Biochemist: The target is 4a-hydroxytetrahydrobiopterin dehydratase from a Porticoccaceae bacterium: MNNILNKRVSHDKNDKILLHKSELKQYFSNLPDWQIRTIDKKNTLYKSYKLNSFSHAIQFAEKINVIANKNDHHPRLIINWGKLEIYWWSHDMGGINMNDVIMAHNTDTLFKSM

The starting antibody Fv is: VH: EVQLQESGPSLVKPSQTLSLTCSVTGDSITDKLWSWIRKFPGNKLEYMGYILYFGLTRYHPSLKSRISITRDTSKNQYYLQLNSVTTEDTATYYCARGLFGYWGQGTSVTVSS VL: DIVLTQSPATLSVTPGDSVSLSCRASQSVGDSLHWYQQKSHESPRLLIKYASELESGIPSRFSGSGSGTDFTLSINSVETEDFGMYFCQQTYGDVITFGGGTKLEIK

Here is the predicted structure of the unmutated complex.
């Protein structure tokens, strides 16, 4: 799964398919502690990160903002003191595709670089 | 410009394995979706399956037990393997970019003893 | 599998006529329905994507309409180069399927 490091998302609908849970299984060894959560009947990739303060959570969110803007693919963030929760899904598709897997992996990479 | 070219045998005997190559030029195959489609005598089309970047595949359920789509990114090629063919597998085989859109020129395959 | 039923099977027309080709899906496919033209000894050529979006380089006499289960390809003032086979394709389901085709032929 090193192949997903530094990958950019695709906005070509001709490359996008919604992934089933069984297909996502092959990527979960590279997505530790990520969960599938349903919001409004749509599957999303979810993770909660523990941070040391509200300021550290904001700093992490700022790094996420950079990669989200670069890829034109944006998550839901919930920021609390010492905690950042993140949801990745593709609104145009109504679920999880490979773009969301790529961004989840990139989010983990950013967290480790802190 | 992206170009797709099918290659492989034009005649395969029943019970053997059909193997086709799609050579892609003008773009890299690694970050895109690539398909195999066939057209039977009588103009019936069947979408056989595709391979996504990172190697994820989906296959038509009727072919699931005997089809394999693979790729070699170093050669910029992807492949169709169809095991245990019968005369009902006689068709023109196309490689294609994406779920829909641009198709290669096609290669005719006859399954006959 | 989502079955696409195209009608009529054959449509005989004179150049200059306007025609409509039907594709009906066995269940809703939203707008994930695409139209192709295939002439003898050629690969299929995409005409319309997502029910109504004209593909770049395709003449404006072609148009598509519909959503859900009922879709129409229209050719306004058929030209001699338009004769051939027409197929619909859905990409909504996990299993991608095609219609049986409509042959557009000269009367």
């Amino acid at each position: 799964m090193n192949n997903i490091l530094n990958k950019r998302v695709s906005h070509d609908k001709n490359d996008k398919i919604l992934l089933h849970k069984s297909e996502l299984k092959q990527y979960f060894s590279n997505l530790p502690d990520w969960q599938i959560r349903t919001i409004d009947k749509k599957n999303t990739l979810y993770k909660s990160y523990k941070l040391n303060s509200f300021s550290h959570a904001i700093q992490f969110a700022e790094k996420i903002n950079v990669i989200a803007n670069k890829n034109d693919h944006h998550p839901r963030l919930i920021i609390n003191w010492g905690k950042l929760e993140i949801y990745w899904w593709s609104h145009d598709m109504g679920g999880i595709n490979m773009n969301d897997v790529i961004m989840a992996h990139n989010t983990d990479t950013l967290f480790k670089s802190m | 410009e992206v170009q797709l070219q099918e290659s492989g045998p034009s005649l395969v005997k029943p019970s053997q394995t059909l193997s086709l190559t799609c050579s892609v030029t003008g773009d890299s195959i690694t970050d895109k979706l690539w398909s195999w489609i066939r057209k039977f005598p009588g103009n019936k089309l069947e979408y056989m399956g595709y391979i996504l970047y990172f190697g994820l595949t989906r296959y038509h359920p009727s072919l699931k037990s005997r089809i394999s789509i693979t790729r070699d990114t170093s050669k910029n090629q992807y492949y169709l393997q169809l095991n245990s063919v019968t005369t009902e597998d006689t068709a023109t085989y196309y490689c294609a970019r994406g779920l829909f859109g641009y198709w290669g020129q096609g290669t005719s395959v006859t399954v006959s003893s | 599998d989502i079955v696409l039923t195209q009608s009529p099977a054959t449509l005989s027309v004179t150049p200059g006529d306007s025609v409509s080709l039907s594709c009906r899906a066995s269940q809703s496919v939203g707008d994930s329905l695409h139209w192709y033209q295939q002439k003898s000894h050629e690969s299929p050529r995409l005409l319309i994507k997502y029910a109504s979006e004209l593909e770049s380089g395709i003449p404006s006499r072609f148009s598509g309409s519909g959503s859900g289960t009922d879709f129409t390809l229209s050719i306004n003032s058929v030209e001699t180069e338009d004769f051939g086979m027409y197929f619909c394709q859905q990409t909504y389901g996990d299993v991608i399927t095609f219609g049986g085709g409509t042959k557009l032929e000269i009367k």

Structural biologist: All structures here, and all judgments of whether binding rises, falls or holds, are computed rather than measured.

Biochemist: I number each chain sequentially, with H: and L: for the antibody and no prefix for the target. The first trial is H:Y50->R + H:R58->V. Both original residues lie against I17, and H:R58 also hydrogen-bonds to the L18 backbone and forms a salt bridge with E23. Is this variant an improvement over the start?

Structural biologist: No, it's a large predicted step backward, with no reliable bound structure. Losing the arginine's polar contacts may contribute, but either change could be responsible. The starting design remains the parent.

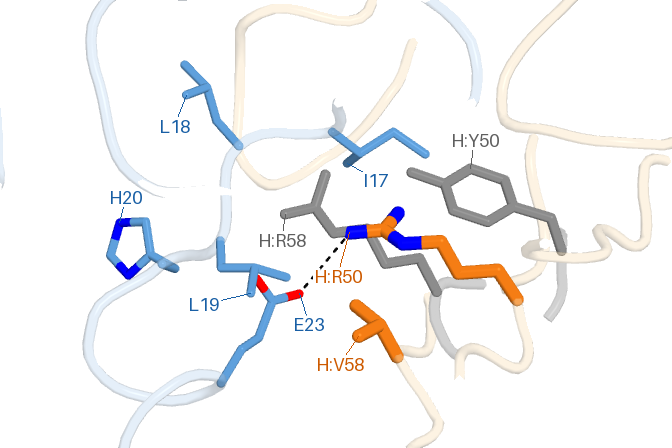
H:Y50->R + H:R58->V near I17, L18 and E23, with old side chains gray, new ones orange and target residues blue. Only one of the repeated predictions is pictured each time, with dashes for its possible hydrogen bonds; the text follows the consensus of the predictions, so the two can differ.

Biochemist: H:L52 rests against I17. What verdict would you give H:L52->H?

Structural biologist: Favourable; predicted binding goes up, and this becomes the parent. Histidine keeps the I17 contact and adds a hydrogen bond to the D15 backbone, although H:L33 loses its own bond to D15. A ring that can both pack and hydrogen-bond probably suits this partly polar spot.

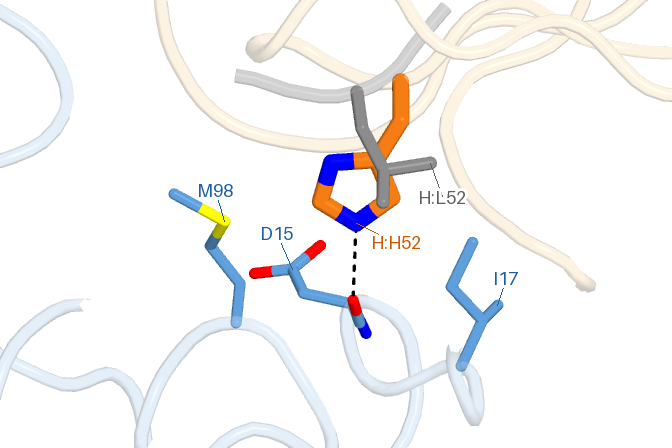
H:L52->H with D15, I17 and M98.

Biochemist: H:L99 hydrogen-bonds to N14 through its backbone. Is the effect of H:L99->S on affinity positive, negative or null?

Structural biologist: Negative in the prediction, so leucine stays. Serine keeps that bond and adds another to N14, while L:D94 loses its bond to H20. An extra hydrogen bond may not repay the cost of taking polar groups out of water and removing leucine's bulk.

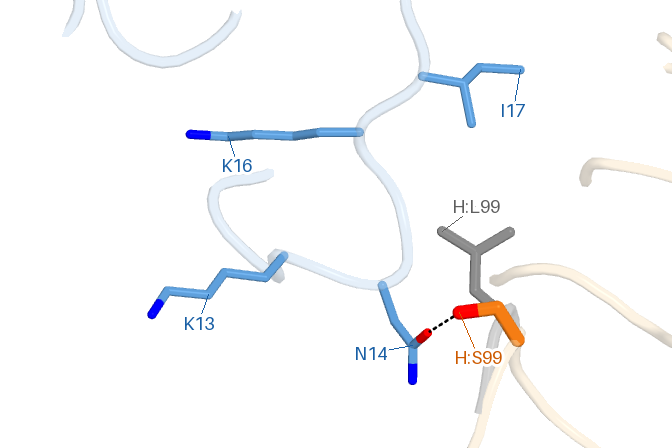
H:L99->S with K13, N14, K16 and I17.

Biochemist: Next is H:R58->T + L:Y50->I. The arginine engages L18 and E23, and the tyrosine leans on K13. Would you keep this variant or drop it?

Structural biologist: Drop it; predicted binding suffers badly, and its placement on the target is uncertain. Short, neutral threonine cannot replace the salt bridge, though losing the tyrosine could matter too.

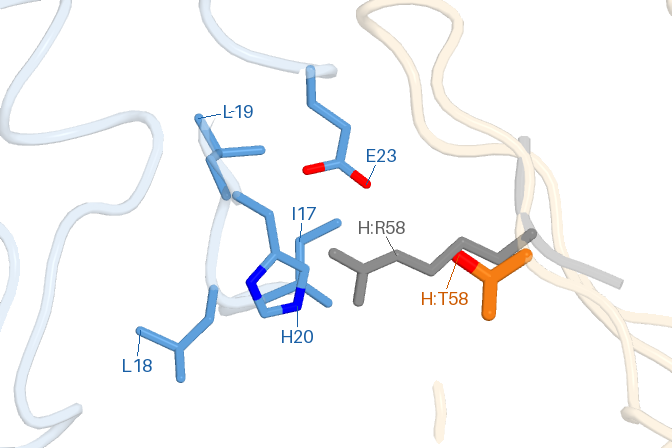
H:R58->T with I17, L18, H20 and E23.

Biochemist: H:Y53 touches I4 and K7, while H:F100 meets N14 through packing and a backbone hydrogen bond. Does H:Y53->K + H:F100->Y improve on the parent?

Structural biologist: Yes, it's a predicted improvement, and both changes carry forward. H:K53 hydrogen-bonds to the R8 backbone and lies against M98, H:Y100 preserves the N14 contacts, and H:L33 regains its bond to D15. Lysine's long hydrocarbon stem and polar tip plausibly fit here, but neither change is tested alone.

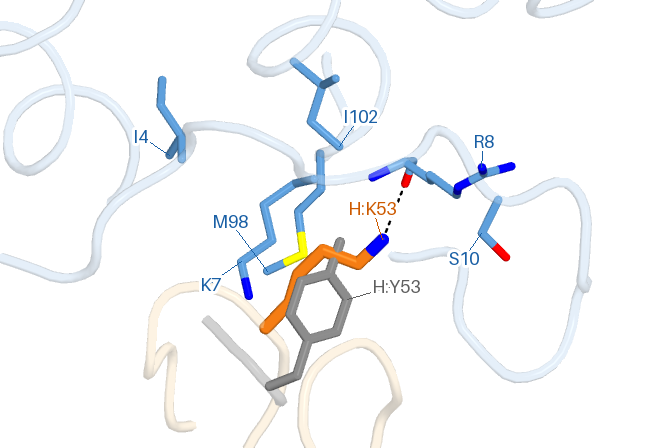
H:Y53->K with I4, K7, R8 and M98.

Biochemist: H:F54 sits among I4, K7, Y27, M98 and I102, and H:G55 only grazes N2. What is your verdict on H:F54->L + H:G55->N?

Structural biologist: Favourable; computed binding rises, making this the parent. H:L54 trades I4 for L5 and V101, retains the other neighbours, and hydrogen-bonds to Y27 through its backbone. H:N55 now covers I4. Leucine may fit this largely hydrophobic patch better than a flat ring, though the gain belongs to the pair.

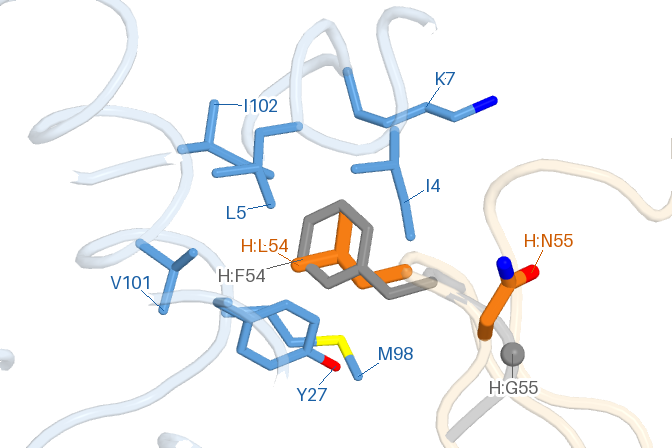
H:F54->L + H:G55->N with I4, L5, Y27, M98, V101 and I102.

Biochemist: Consider H:L54->W + H:R58->S, replacing the leucine in that patch and the arginine contacting I17, L18 and E23. Is the effect positive, negative or null?

Structural biologist: Strongly negative for predicted affinity, so the parent stands. There is no trustworthy pose to inspect, but crowding by tryptophan and loss of the salt bridge are both plausible causes.

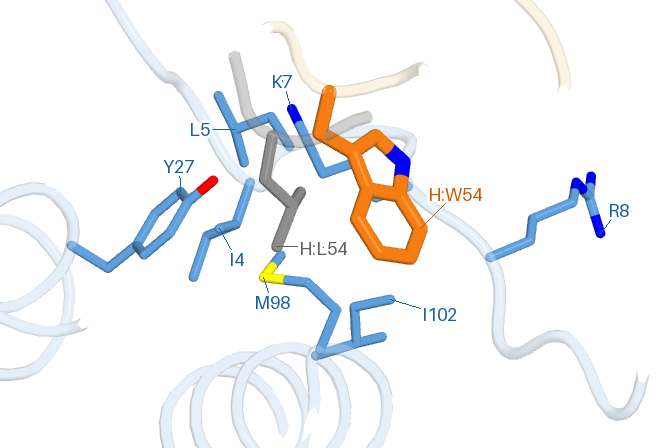
H:L54->W with I4, L5, K7, Y27, M98 and I102.

Biochemist: Now H:Y50->K + H:L54->W pairs the same change in the patch with replacement of a tyrosine that contacts I17. Keep it or drop it?

Structural biologist: Drop it; modelled binding suffers. H:K50 scarcely reaches I17. H:W54 retains Y27, M98, V101 and I102 as neighbours but loses L5, K7 and the hydrogen bond to Y27. H:L99 also loses some contact with N14. Poorer fit at either changed position could explain the decline.

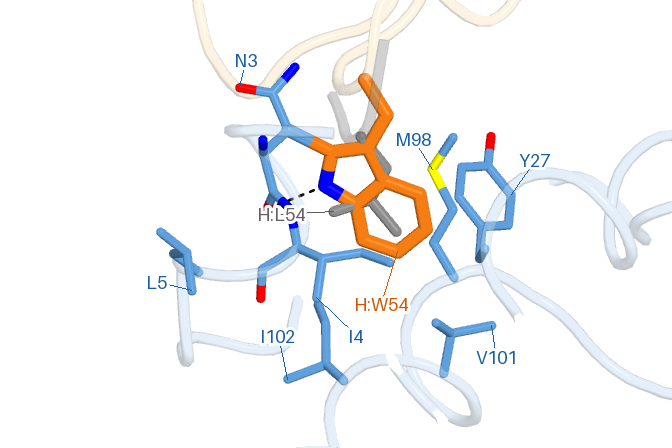
H:L54->W with L5, Y27, M98, V101 and I102.

Biochemist: H:H52 bonds to the D15 backbone and touches I17 and M98, while H:R58 spans I17, L18 and E23. Is H:H52->K + H:R58->W an improvement?

Structural biologist: No, it's predicted to be a major step backward, and neither change stays. No dependable complex emerges. Lysine may fit poorly in place of the compact ring, and tryptophan offers no charge to pair with E23.

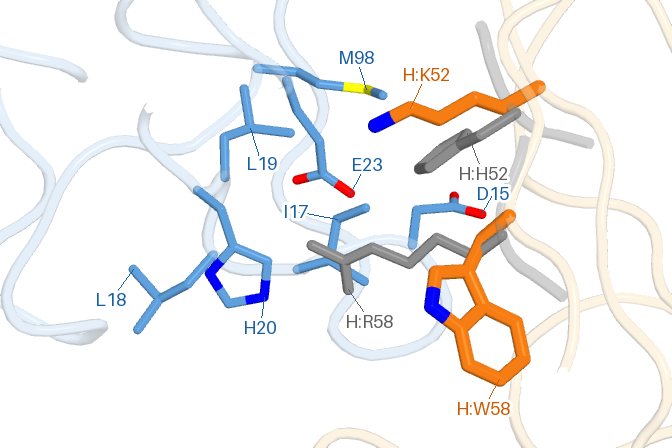
H:H52->K + H:R58->W laid onto the parent's pose, with D15, I17, L18, E23 and M98.

Biochemist: H:L56 nestles among I17, L19, E23 and M98. H:L99 touches N14 and I17, with backbone hydrogen bonds to N14. How would you judge H:L56->F + H:L99->I?

Structural biologist: Unfavourable; expected binding falls sharply, so both leucines remain. The new contacts cannot be assigned reliably. Both replacements are hydrophobic, which suggests that size or branching matters at one or both sites.

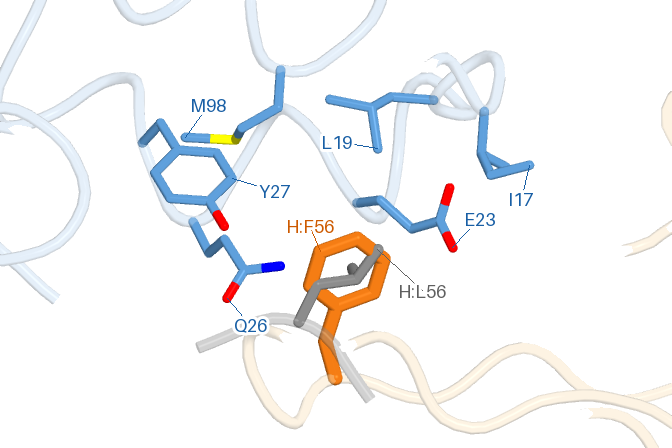
H:L56->F with I17, L19, E23 and M98.

Biochemist: H:K32 only brushes D15. Is H:K32->N positive, negative or null for affinity?

Structural biologist: Negative, as computed, so lysine stays. Asparagine hydrogen-bonds to N14 and packs against D15, and H:K53 gains a salt bridge to D15. However, H:L33 loses its bond to D15, and H:H52 its packing against D15 and M98. That rearrangement may cost more than the new contacts supply.

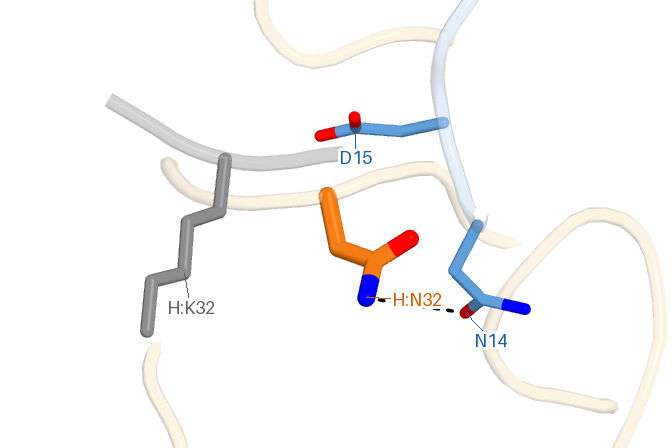
H:K32->N with N14 and D15.

Biochemist: H:D31 forms a salt bridge with K7, as H:R97 does with D12 and D15. Would you keep H:D31->P + H:R97->N?

Structural biologist: Drop it; predicted binding suffers greatly. Proline only skims N6 and D15, asparagine hardly reaches N14, and the H:L33 bond to D15 disappears. Removing complementary charges at both sites is the likely cause.

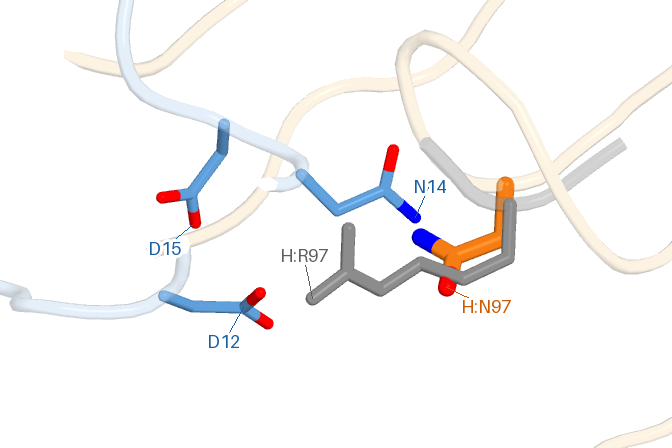
H:R97->N with D12, N14 and D15.

Biochemist: H:N55 contacts I4, and L:Y50 contacts K13. Is H:N55->Q + L:Y50->L better than the parent?

Structural biologist: No, predicted binding is on par, and the parent is retained. Glutamine still meets I4, while leucine makes only glancing contact with K13. Close packing against K13 therefore seems dispensable, at least in this combination.

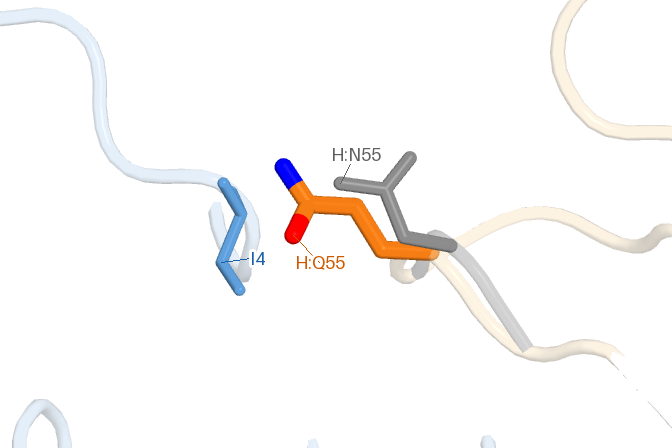
H:N55->Q with I4.

Biochemist: What verdict does H:H52->Y + H:N55->G get? The histidine contacts D15, I17 and M98, and the asparagine covers I4.

Structural biologist: Unfavourable; modelled binding goes down, so neither is adopted. Tyrosine reproduces histidine's contacts, including the hydrogen bond, but glycine gives up I4 and merely grazes Y27. The H:L33 bond to D15, the H:K53 bond to R8 and the H:L54 contact with V101 also go. Either the larger ring or the more flexible glycine might shift the loop.

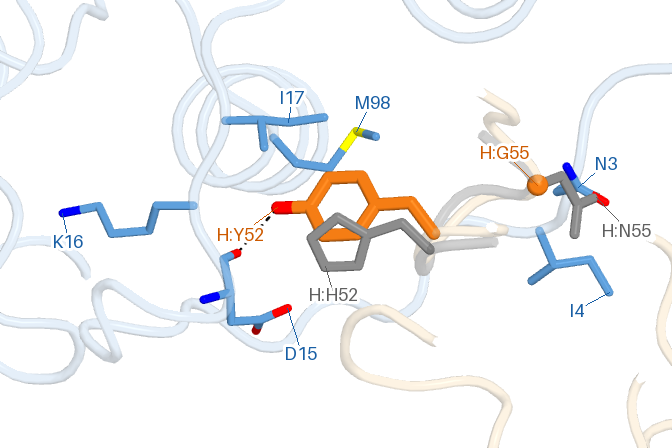
H:H52->Y + H:N55->G with I4, D15, I17 and M98.

Biochemist: H:K32 lies at the edge of D15, and L:Y50 against K13. Which way, if any, does H:K32->D + L:Y50->D move affinity?

Structural biologist: The predicted effect is strongly negative, leaving the parent in place. Without a credible pose, the reason is a guess. H:D32 might repel D15, and an aspartate near K13 need not have the geometry for a salt bridge.

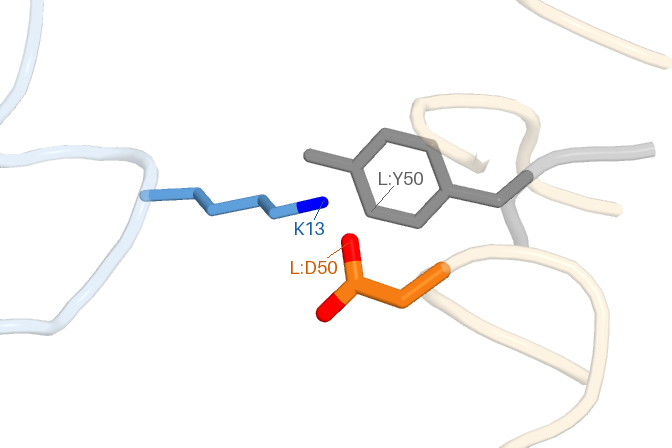
L:Y50->D with K13.

Biochemist: H:L54 occupies the patch around Y27 and M98, and H:L99 meets N14 and I17. Do you keep or drop H:L54->Q + H:L99->S?

Structural biologist: Drop it; computed binding is far weaker, and the bound arrangement is unresolved. The serine is already unfavourable alone in an earlier parent, and a polar amide in the hydrophobic patch probably adds to the penalty.

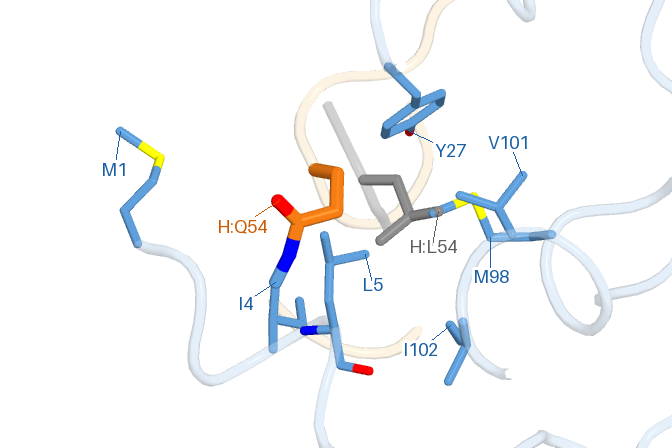
H:L54->Q with L5, Y27, M98, V101 and I102.

Biochemist: H:R97 pairs with D12 and D15. Is H:R97->L an improvement over the parent?

Structural biologist: No, it's a predicted step backward, and arginine stays. Leucine loses the salt bridges and only just reaches N14. H:L33 also loses its bond to D15, and H:L54 its contacts with L5 and V101. This single change supports a role for positive charge beside those aspartates.

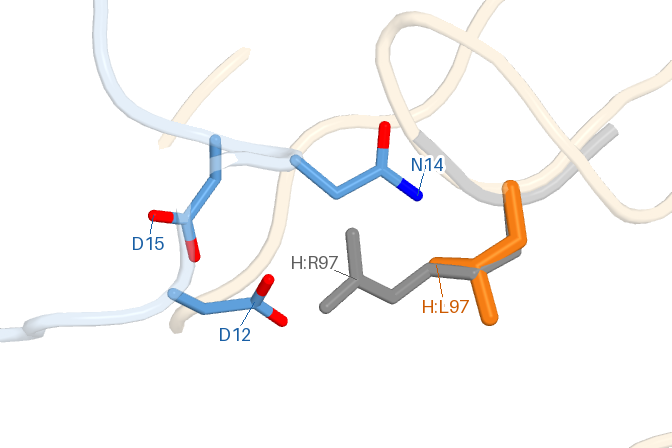
H:R97->L with D12, N14 and D15.

Biochemist: Which design comes out best overall?

Structural biologist: The one carrying H:L52->H + H:Y53->K + H:F54->L + H:G55->N + H:F100->Y. It is predicted to bind far better than the start, and its interface is modelled with confidence.

Its sequence is: VH: EVQLQESGPSLVKPSQTLSLTCSVTGDSITDKLWSWIRKFPGNKLEYMGYIHKLNLTRYHPSLKSRISITRDTSKNQYYLQLNSVTTEDTATYYCARGLYGYWGQGTSVTVSS VL: DIVLTQSPATLSVTPGDSVSLSCRASQSVGDSLHWYQQKSHESPRLLIKYASELESGIPSRFSGSGSGTDFTLSINSVETEDFGMYFCQQTYGDVITFGGGTKLEIK

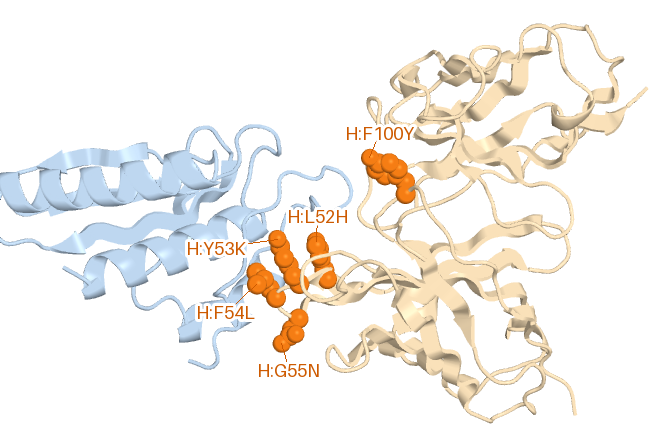
The final complex, with the target pale blue, the binder pale orange and side chains that differ from the start as orange spheres.

Biochemist: What does this target want from a binder?

Structural biologist: The predictions favour an interface carried mainly by the second and third heavy-chain binding loops. Leucine suits H:54, against L5, Y27, M98, V101 and I102, while H:L56, H:L99 and H:Y50 surround I17. Histidine at H:52, which combines packing with a bond to the D15 backbone, is the only gain shown by a single change. H:K53, reaching the R8 backbone, H:N55 on I4 and H:Y100 on N14 each arrive in a favourable pair, as does H:L54.

Around that packing, they favour complementary charges: H:R97 with D12 and D15, H:R58 with E23, and H:D31 with K7. Only H:R97 is tested alone, although every pair that replaces H:R58 fares far worse. H:55 and L:50 show some tolerance, accepting glutamine and leucine together.

They argue against removing those salt bridges, placing serine at H:99 or asparagine at H:32, and, on paired evidence, making H:54 much bulkier or polar. An added hydrogen bond can still accompany weaker predicted binding when the contacts around it are disturbed.